Scientist: The target is the glycine cleavage system H protein of Gloeobacter violaceus. The site combines helices, strands and loops, and the binder is a nanobody.

Target: MALEYPEELKYLDSHEYLRVEGDTVVVGVTSYAVDQLGDIVFVSLPEEGDRINRGDSFGSIESVKAVEELYAPLSGTVLSVNTVAVEDPALIGSDPYGDGWLIKVRLADPADELGETMTAEEYRERVEG

Starting nanobody: QVQLVESGGGMVQPGGSLRLSCAASGFRFKIYGMSWVRRAPGKGPEWVSTISAFRVYIYYADSVKGRFTISRDNAKNTLYLQMNSLKPEDTALYYCARVEGFFGEVSYADHWGQGTQVTVSS

Backbone model:
């Protein structure tokens, strides 16, 4: 899959993307992150209803190259977890922006929790030079 | 070329305060995560604190938590470390570093400066 950075998403220098839908944010990993990780073989995610706090671990992702902790980029309540991706982690690599999402989070205060982020243009510059 | 220039070090009594600065140039500062790392005499590098590009992640080593505050001014391309309640064990050469990592973890520093000396004399 070509490395694309959808213009409607928000991006972090730690290589998560955020899809903002009102007070709900979908968190996933970018195509660049997938490219760097290689084949994804395992993912551990929280449960619906769990509270996550910015900076705390909420799960892990394992590839053939490495195991990475997933730290929460924002605080809120987990509304949904991608159980299809837990059962088939390769989906995260093959469709990171579509069916390969990780968690959906409801923010108590979106303006407070959702600060500055990169646009797709800024993210492309960050990862491509 | 990427340049990181630290300043603000000096001699201070225990319990004192210092504010370190790191002037960045040669790259788009606001889209990179940054860290402070220190090296005490006879010891290897010790991570002190990290701040992500947009302050999404801010972390501190346990030894400095509650005493040090990392911040950044993206308009001035400057990283800061406010150090309060300084102890003799904080004596070290303090480096500003540009860092890379995934999902809130720091994996490595790809560039750092020459450092600024902090000496806490008893």
């Amino acid at each position: 899959m070509a490395l694309e950075y959808p213009e409607e998403l928000k991006y972090l220098d730690s290589h998560e993307y955020l899809r903002v839908e009102g007070d709900t944010v979908v968190v996933g990993v970018t195509s660049y992150a997938v490219d760097q990780l290689g084949d994804i073989v395992f993912v551990s995610l929280p449960e619906e209803g769990d509270r996550i706090n910015r900076g705390d671990s909420f799960g892990s992702i394992e590839s053939v190259k490495a195991v990475e902790e997933l730290y929460a980029p924002l605080s809120g309540t987990v509304l949904s977890v991608n159980t299809v991706a837990v059962e088939d982690p390769a989906l995260i690599g093959s469709d990171p922006y579509g069916d390969g999402w990780l968690i959906k989070v409801r923010l108590a205060d979106p303006a407070d929790e959702l600060g500055e982020t990169m646009t797709a243009e800024e993210y492309r510059e960050r990862v491509e030079g | 070329q990427v340049q990181l220039v630290e300043s603000g070090g000096g001699m201070v009594q225990p319990g004192g305060s210092l504010r370190l600065s790191c002037a960045a140039s040669g790259f788009r500062f606001k889209i990179y995560g940054m860290s402070w790392v220190r090296r005490a005499p006879g010891k290897g590098p010790e991570w002190v604190s990290t701040i992500s590009a947009f302050r999404v992640y801010i972390y501190y080593a346990d030894s400095v938590k509650g005493r040090f505050t990392i911040s950044r001014d993206n308009a001035k391309n400057t990283l800061y470390l406010q150090m309060n309640s300084l102890k003799p064990e904080d004596t070290a050469l303090y480096y500003c570093a540009r860092v890379e990592g995934f999902f809130g973890e720091v994996s490595y520093a790809d560039h750092w400066g020459q450092g600024t000396q902090v000496t806490v004399s008893s």

Colleague: Numbering is sequential along each chain, not an antibody scheme. All structures and outcomes here are computed predictions, not measurements.

Scientist: What does the nanobody variant p.Ile31Glu/p.Gly101His do?

Colleague: Ile31 in CDR1 rests against target Met118, Glu125 and Arg126, while Gly101 in CDR3 grazes target Asp13, Ser14 and His15. The modelled interaction gets much weaker. No reliable pose emerges. Glutamate beside target Glu125 may be repelled, but either substitution could be responsible.

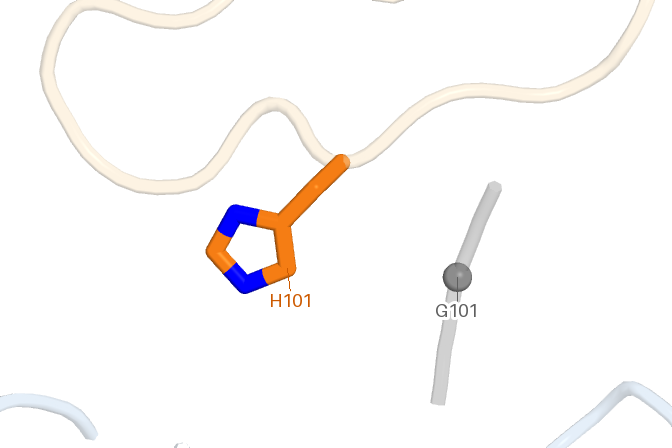
Here p.Gly101His is overlaid on the earlier pose, with no target residue near enough to draw; close-ups show old side chains gray, new ones orange and target residues blue. These views use one predicted model apiece and draw its polar contacts as dashes; the text goes by what most predictions agree on, which may be fewer bonds.

Scientist: And p.Val56Leu/p.Glu105Asp?

Colleague: Val56 in CDR2 contacts target Leu12 and Pro73. Glu105 in CDR3 lies against target Glu69 and Tyr71, hydrogen-bonding to the former's backbone. By the model, this variant is far less likely to bind. Its placement is uncertain; both substitutions preserve chemistry, so side-chain length may matter.

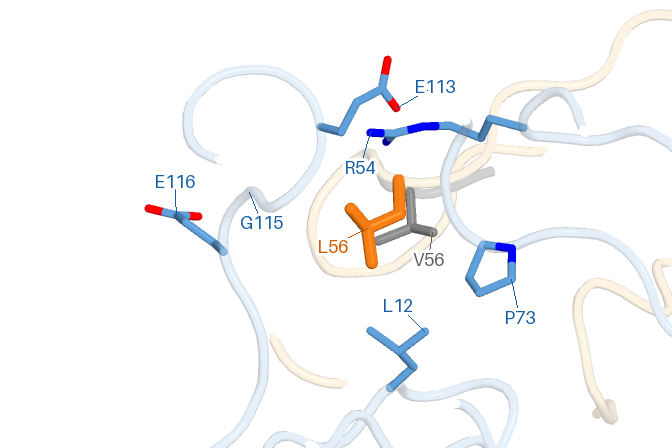
The p.Val56Leu substitution is overlaid on the earlier pose near target Leu12, Arg54 and Pro73.

Scientist: What about p.Arg28Asn/p.Ala53Arg?

Colleague: Arg28 in CDR1 forms salt bridges with target Glu122 and Glu125, and Ala53 in CDR2 sits against target Asp13. The pair greatly weakens the modelled interaction. There is no dependable pose, but lost charge pairing or crowding by the new arginine could explain it.

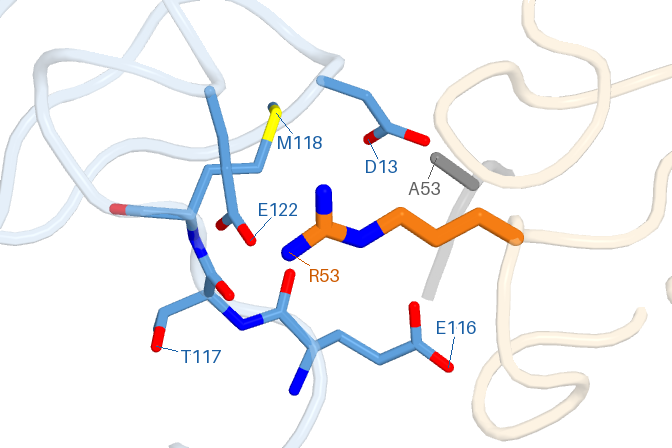
The p.Ala53Arg substitution appears with target Asp13, Glu116 and Met118.

Scientist: How does p.Ile31Leu fare?

Colleague: Besides touching target Met118 and Glu125, Ile31 hydrogen-bonds through its backbone to target Arg126. The modelled interaction gets stronger, making this the best design so far. Leucine keeps the Met118 and Arg126 contacts and trades Glu125 for Glu122, while binder Arg28 settles against Glu125. Branching farther from the backbone probably fits better here.

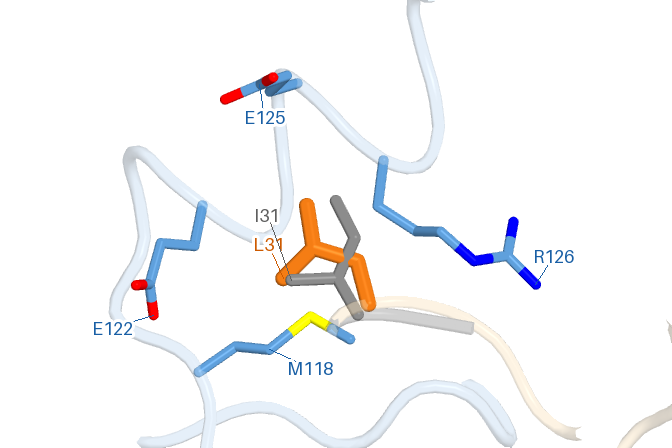
Target Met118, Glu122, Glu125 and Arg126 surround p.Ile31Leu.

Scientist: With Leu31 kept, what does p.Tyr57Leu/p.Phe102Pro do?

Colleague: Tyr57 in CDR2 hydrogen-bonds to target Glu16 and the Tyr71 backbone. Phe102 in CDR3 touches target His15, Ala33 and Gln36. Binding becomes far less likely, by the model. No clear pose results. Leucine cannot make those hydrogen bonds, and proline may distort the loop.

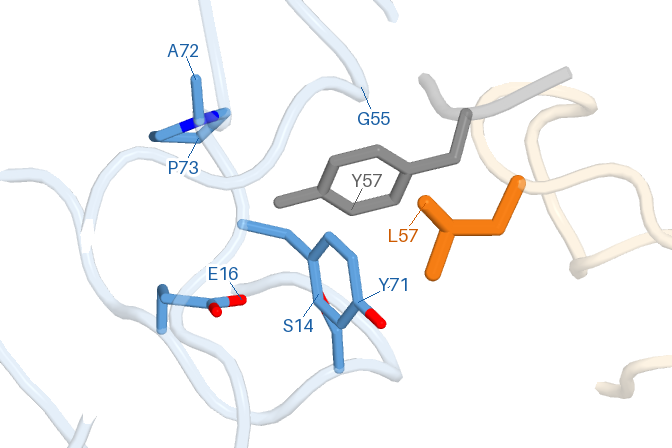
The p.Tyr57Leu substitution is shown with target Glu16, Tyr71 and Pro73.

Scientist: And p.Arg55His/p.Phe103Val?

Colleague: Arg55 in CDR2 only brushes target Arg54 and Glu116. Phe103 in CDR3 nestles among target Val29, Leu37, Ile61 and Leu70, with backbone hydrogen bonds to Ser14 and Tyr71. The modelled interaction is much weaker. Neither new residue holds a steady contact, and binder Tyr57 loses its bond to target Glu16. Valine may be too short, though its effect is not isolated.

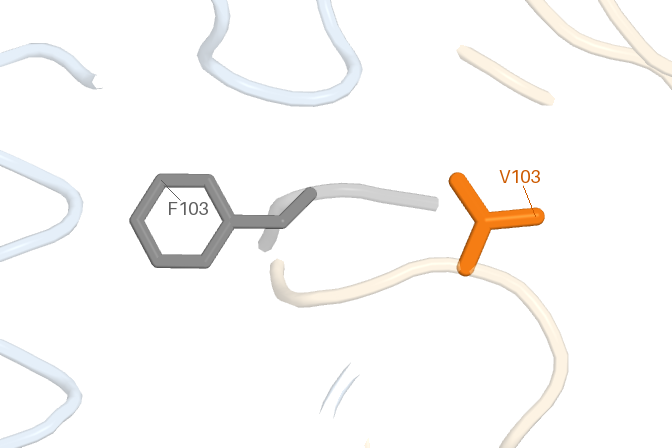
For p.Phe103Val, the old binder is overlaid on the new pose, with no target residue near enough to draw.

Scientist: What happens with p.Gly101Leu/p.Phe103Leu?

Colleague: Gly101 hardly reaches the target, whereas Phe103 occupies that hydrophobic patch. This variant is more likely to bind, by the model, and both substitutions carry forward. Leu101 meets target Ser14. Leu103 keeps the backbone bonds and touches target Glu16 and Val29, while binder Phe102 gains target Leu37 and Glu68. The loop may share its packing better, but neither leucine earns the credit alone.

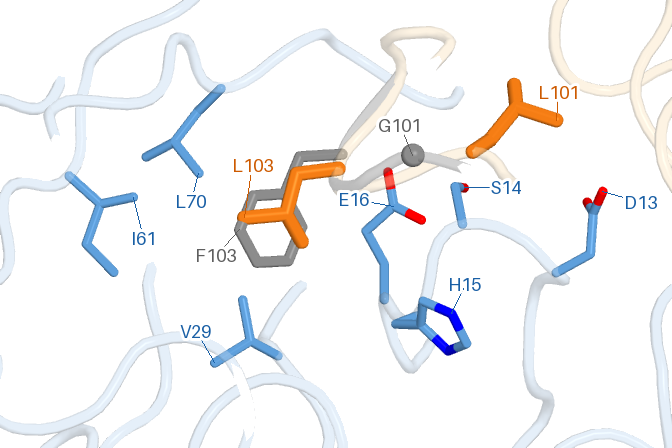
The p.Gly101Leu/p.Phe103Leu pair appears with target Ser14, Glu16 and Val29.

Scientist: Then p.Leu101Lys?

Colleague: Leu101 leans on target Ser14. With lysine, the modelled interaction gets much weaker. The nanobody has no reliable placement, perhaps because a charge is costly to bury here.

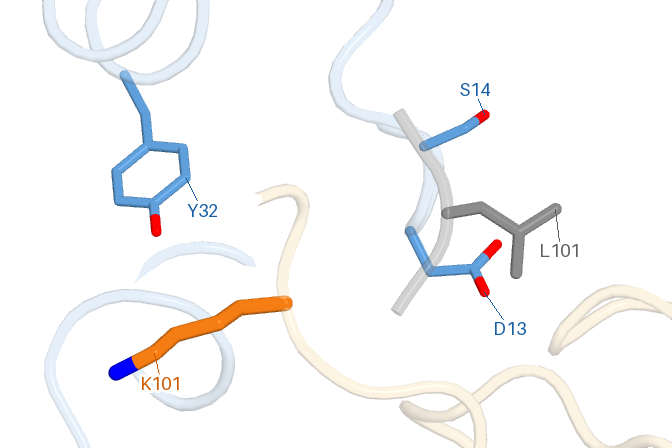
The p.Leu101Lys substitution is overlaid on the earlier pose near target Asp13, Ser14 and Tyr32.

Scientist: What about p.Ala53Gly/p.Phe102Leu?

Colleague: Ala53 touches target Asp13, and Phe102 spans target His15, Ala33, Gln36, Leu37 and Glu68. The model makes binding far less likely. Gly53 keeps only the backbone bond to Asp13, Leu102 misses Glu68, and binder Leu103 loses its bond to target Tyr71. The smaller residues probably loosen the fit.

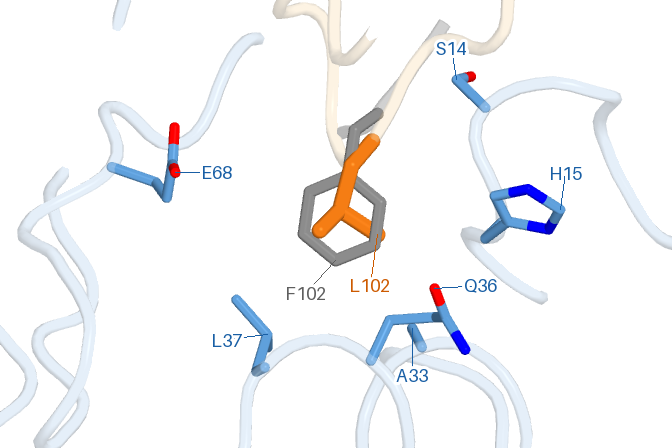
Target His15, Gln36, Leu37 and Glu68 are drawn around p.Phe102Leu.

Scientist: And p.Arg28Lys/p.Tyr57Leu?

Colleague: Arg28 pairs with target Glu125, while Tyr57 covers target Glu16, Gly55 and Tyr71 through Pro73. The modelled interaction weakens sharply. Lys28 retains the salt bridge, but Leu57 only skims the surface, making it the likelier cause.

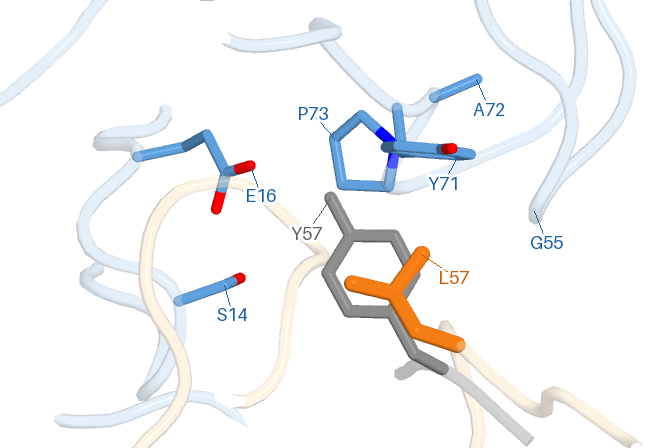
The p.Tyr57Leu substitution is drawn beside target Gly55, Tyr71 and Ala72.

Scientist: What does p.Tyr57Leu do alone?

Colleague: It removes the same ring, along with the hydrogen bonds to target Glu16 and Tyr71. Again the modelled interaction is much weaker. Leucine rests only against Tyr71, suggesting that tyrosine's breadth and polar bonding matter here.

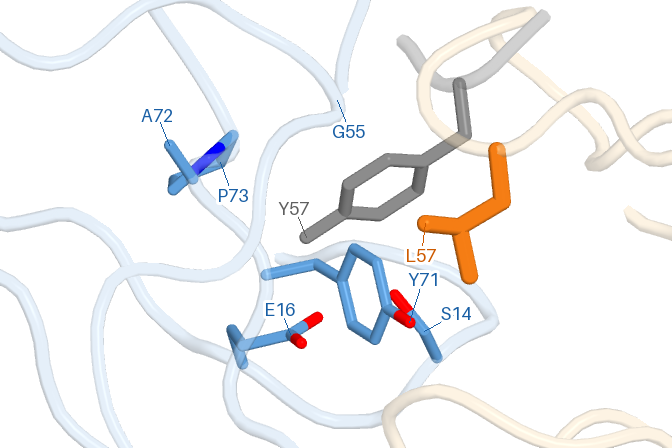
The lone p.Tyr57Leu substitution appears with target Ser14, Glu16 and Tyr71.

Scientist: How about p.Gly104Tyr?

Colleague: Gly104 in CDR3 lightly touches target Ser14, Glu16 and Tyr71. The variant is far less likely to bind, by the model. No convincing pose forms; the loop may need glycine's small size or flexibility.

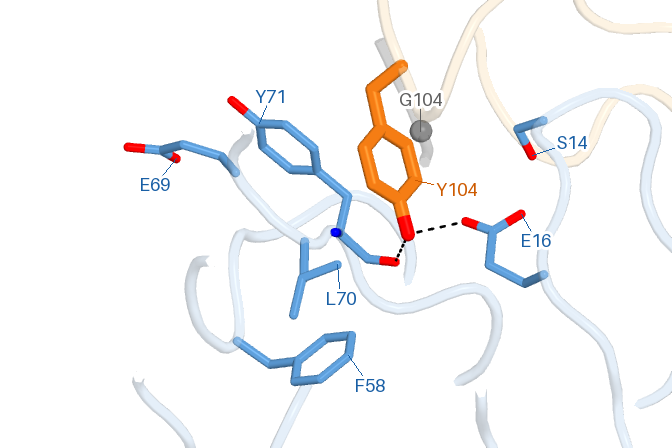
Target Ser14, Glu16 and Tyr71 are shown around p.Gly104Tyr.

Scientist: And p.Ser52Tyr/p.Tyr57Phe?

Colleague: Ser52 in CDR2 grazes target Asp13, and Tyr57 bonds to target Glu16 and Tyr71. The result is a much weaker modelled interaction. With no trustworthy pose, added bulk at 52 and the missing hydroxyl at 57 both remain possible causes.

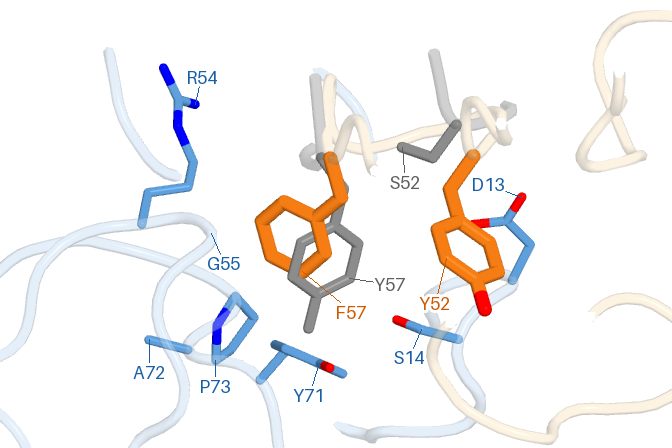
The p.Ser52Tyr/p.Tyr57Phe pair appears with target Asp13, Tyr71 and Pro73.

Scientist: What does p.Arg55Ser/p.Glu105Arg do?

Colleague: Arg55 just reaches target Arg54. Glu105 lies against target Tyr71, close to the likewise negative Glu68. The modelled interaction gets stronger, and both substitutions are kept. Ser55 stays marginal, while Arg105 keeps Tyr71 and hydrogen-bonds to the backbone of target Gly55. Binder Leu103 loses its target Glu16 contact and Tyr71 bond. Relieving like-charge repulsion at either position may outweigh those losses.

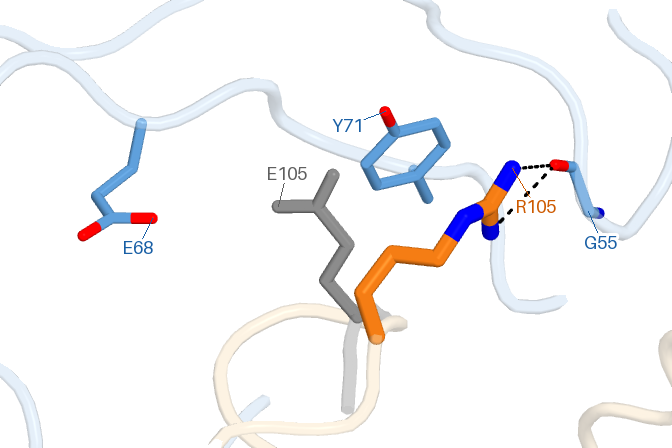
Target Gly55, Glu68 and Tyr71 are drawn with p.Glu105Arg.

Scientist: And p.Leu101Tyr?

Colleague: In the best design so far, Leu101 still contacts target Ser14. Tyrosine makes binding much less likely, by the model. It keeps that contact and adds a backbone hydrogen bond to target His15, so the contacts do not explain the result.

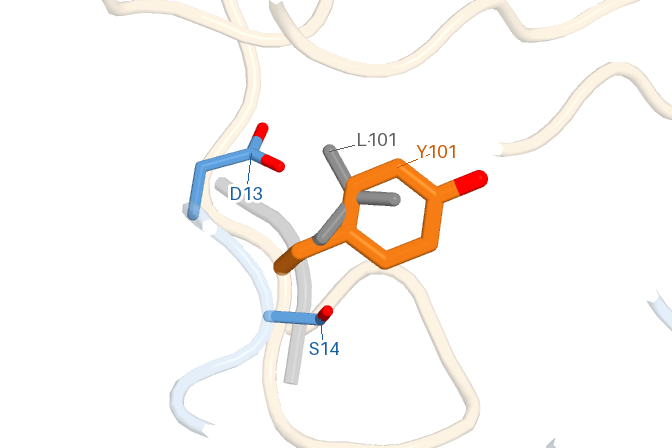
The p.Leu101Tyr substitution sits beside target Asp13 and Ser14.

Scientist: Which design is best overall?

Colleague: The one carrying p.Ile31Leu/p.Arg55Ser/p.Gly101Leu/p.Phe103Leu/p.Glu105Arg. Its modelled interaction is far stronger than the starting design's, and its interface is confidently predicted.

Final nanobody: QVQLVESGGGMVQPGGSLRLSCAASGFRFKLYGMSWVRRAPGKGPEWVSTISAFSVYIYYADSVKGRFTISRDNAKNTLYLQMNSLKPEDTALYYCARVELFLGRVSYADHWGQGTQVTVSS

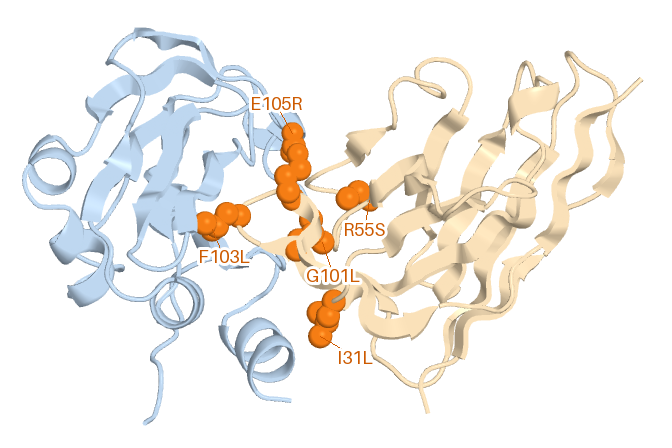
The whole complex shows the target pale blue, the binder pale orange and side chains that differ from the start as orange spheres.

Scientist: So what does this target want from a binder?

Colleague: In CDR1, the predictions favor leucine at 31 against target Met118, with positive residues at 28 and 30 facing the acidic patch of target Glu122 and Glu125. In CDR2, they favor a small Ala53 against target Asp13, hydrophobic Phe54 and Val56, and especially Tyr57, which combines packing with hydrogen bonds. In CDR3, they favor hydrophobic Leu101, Phe102 and Leu103, then Gly104, and arginine at 105, whose benefit is seen only together with Ser55.

They argue against leucine at binder position 57, lysine or tyrosine at 101, and bulk at 104. Paired substitutions also suggest, less certainly, avoiding an acid at 31, large residues at 52 or 53, proline at 102 and valine at 103.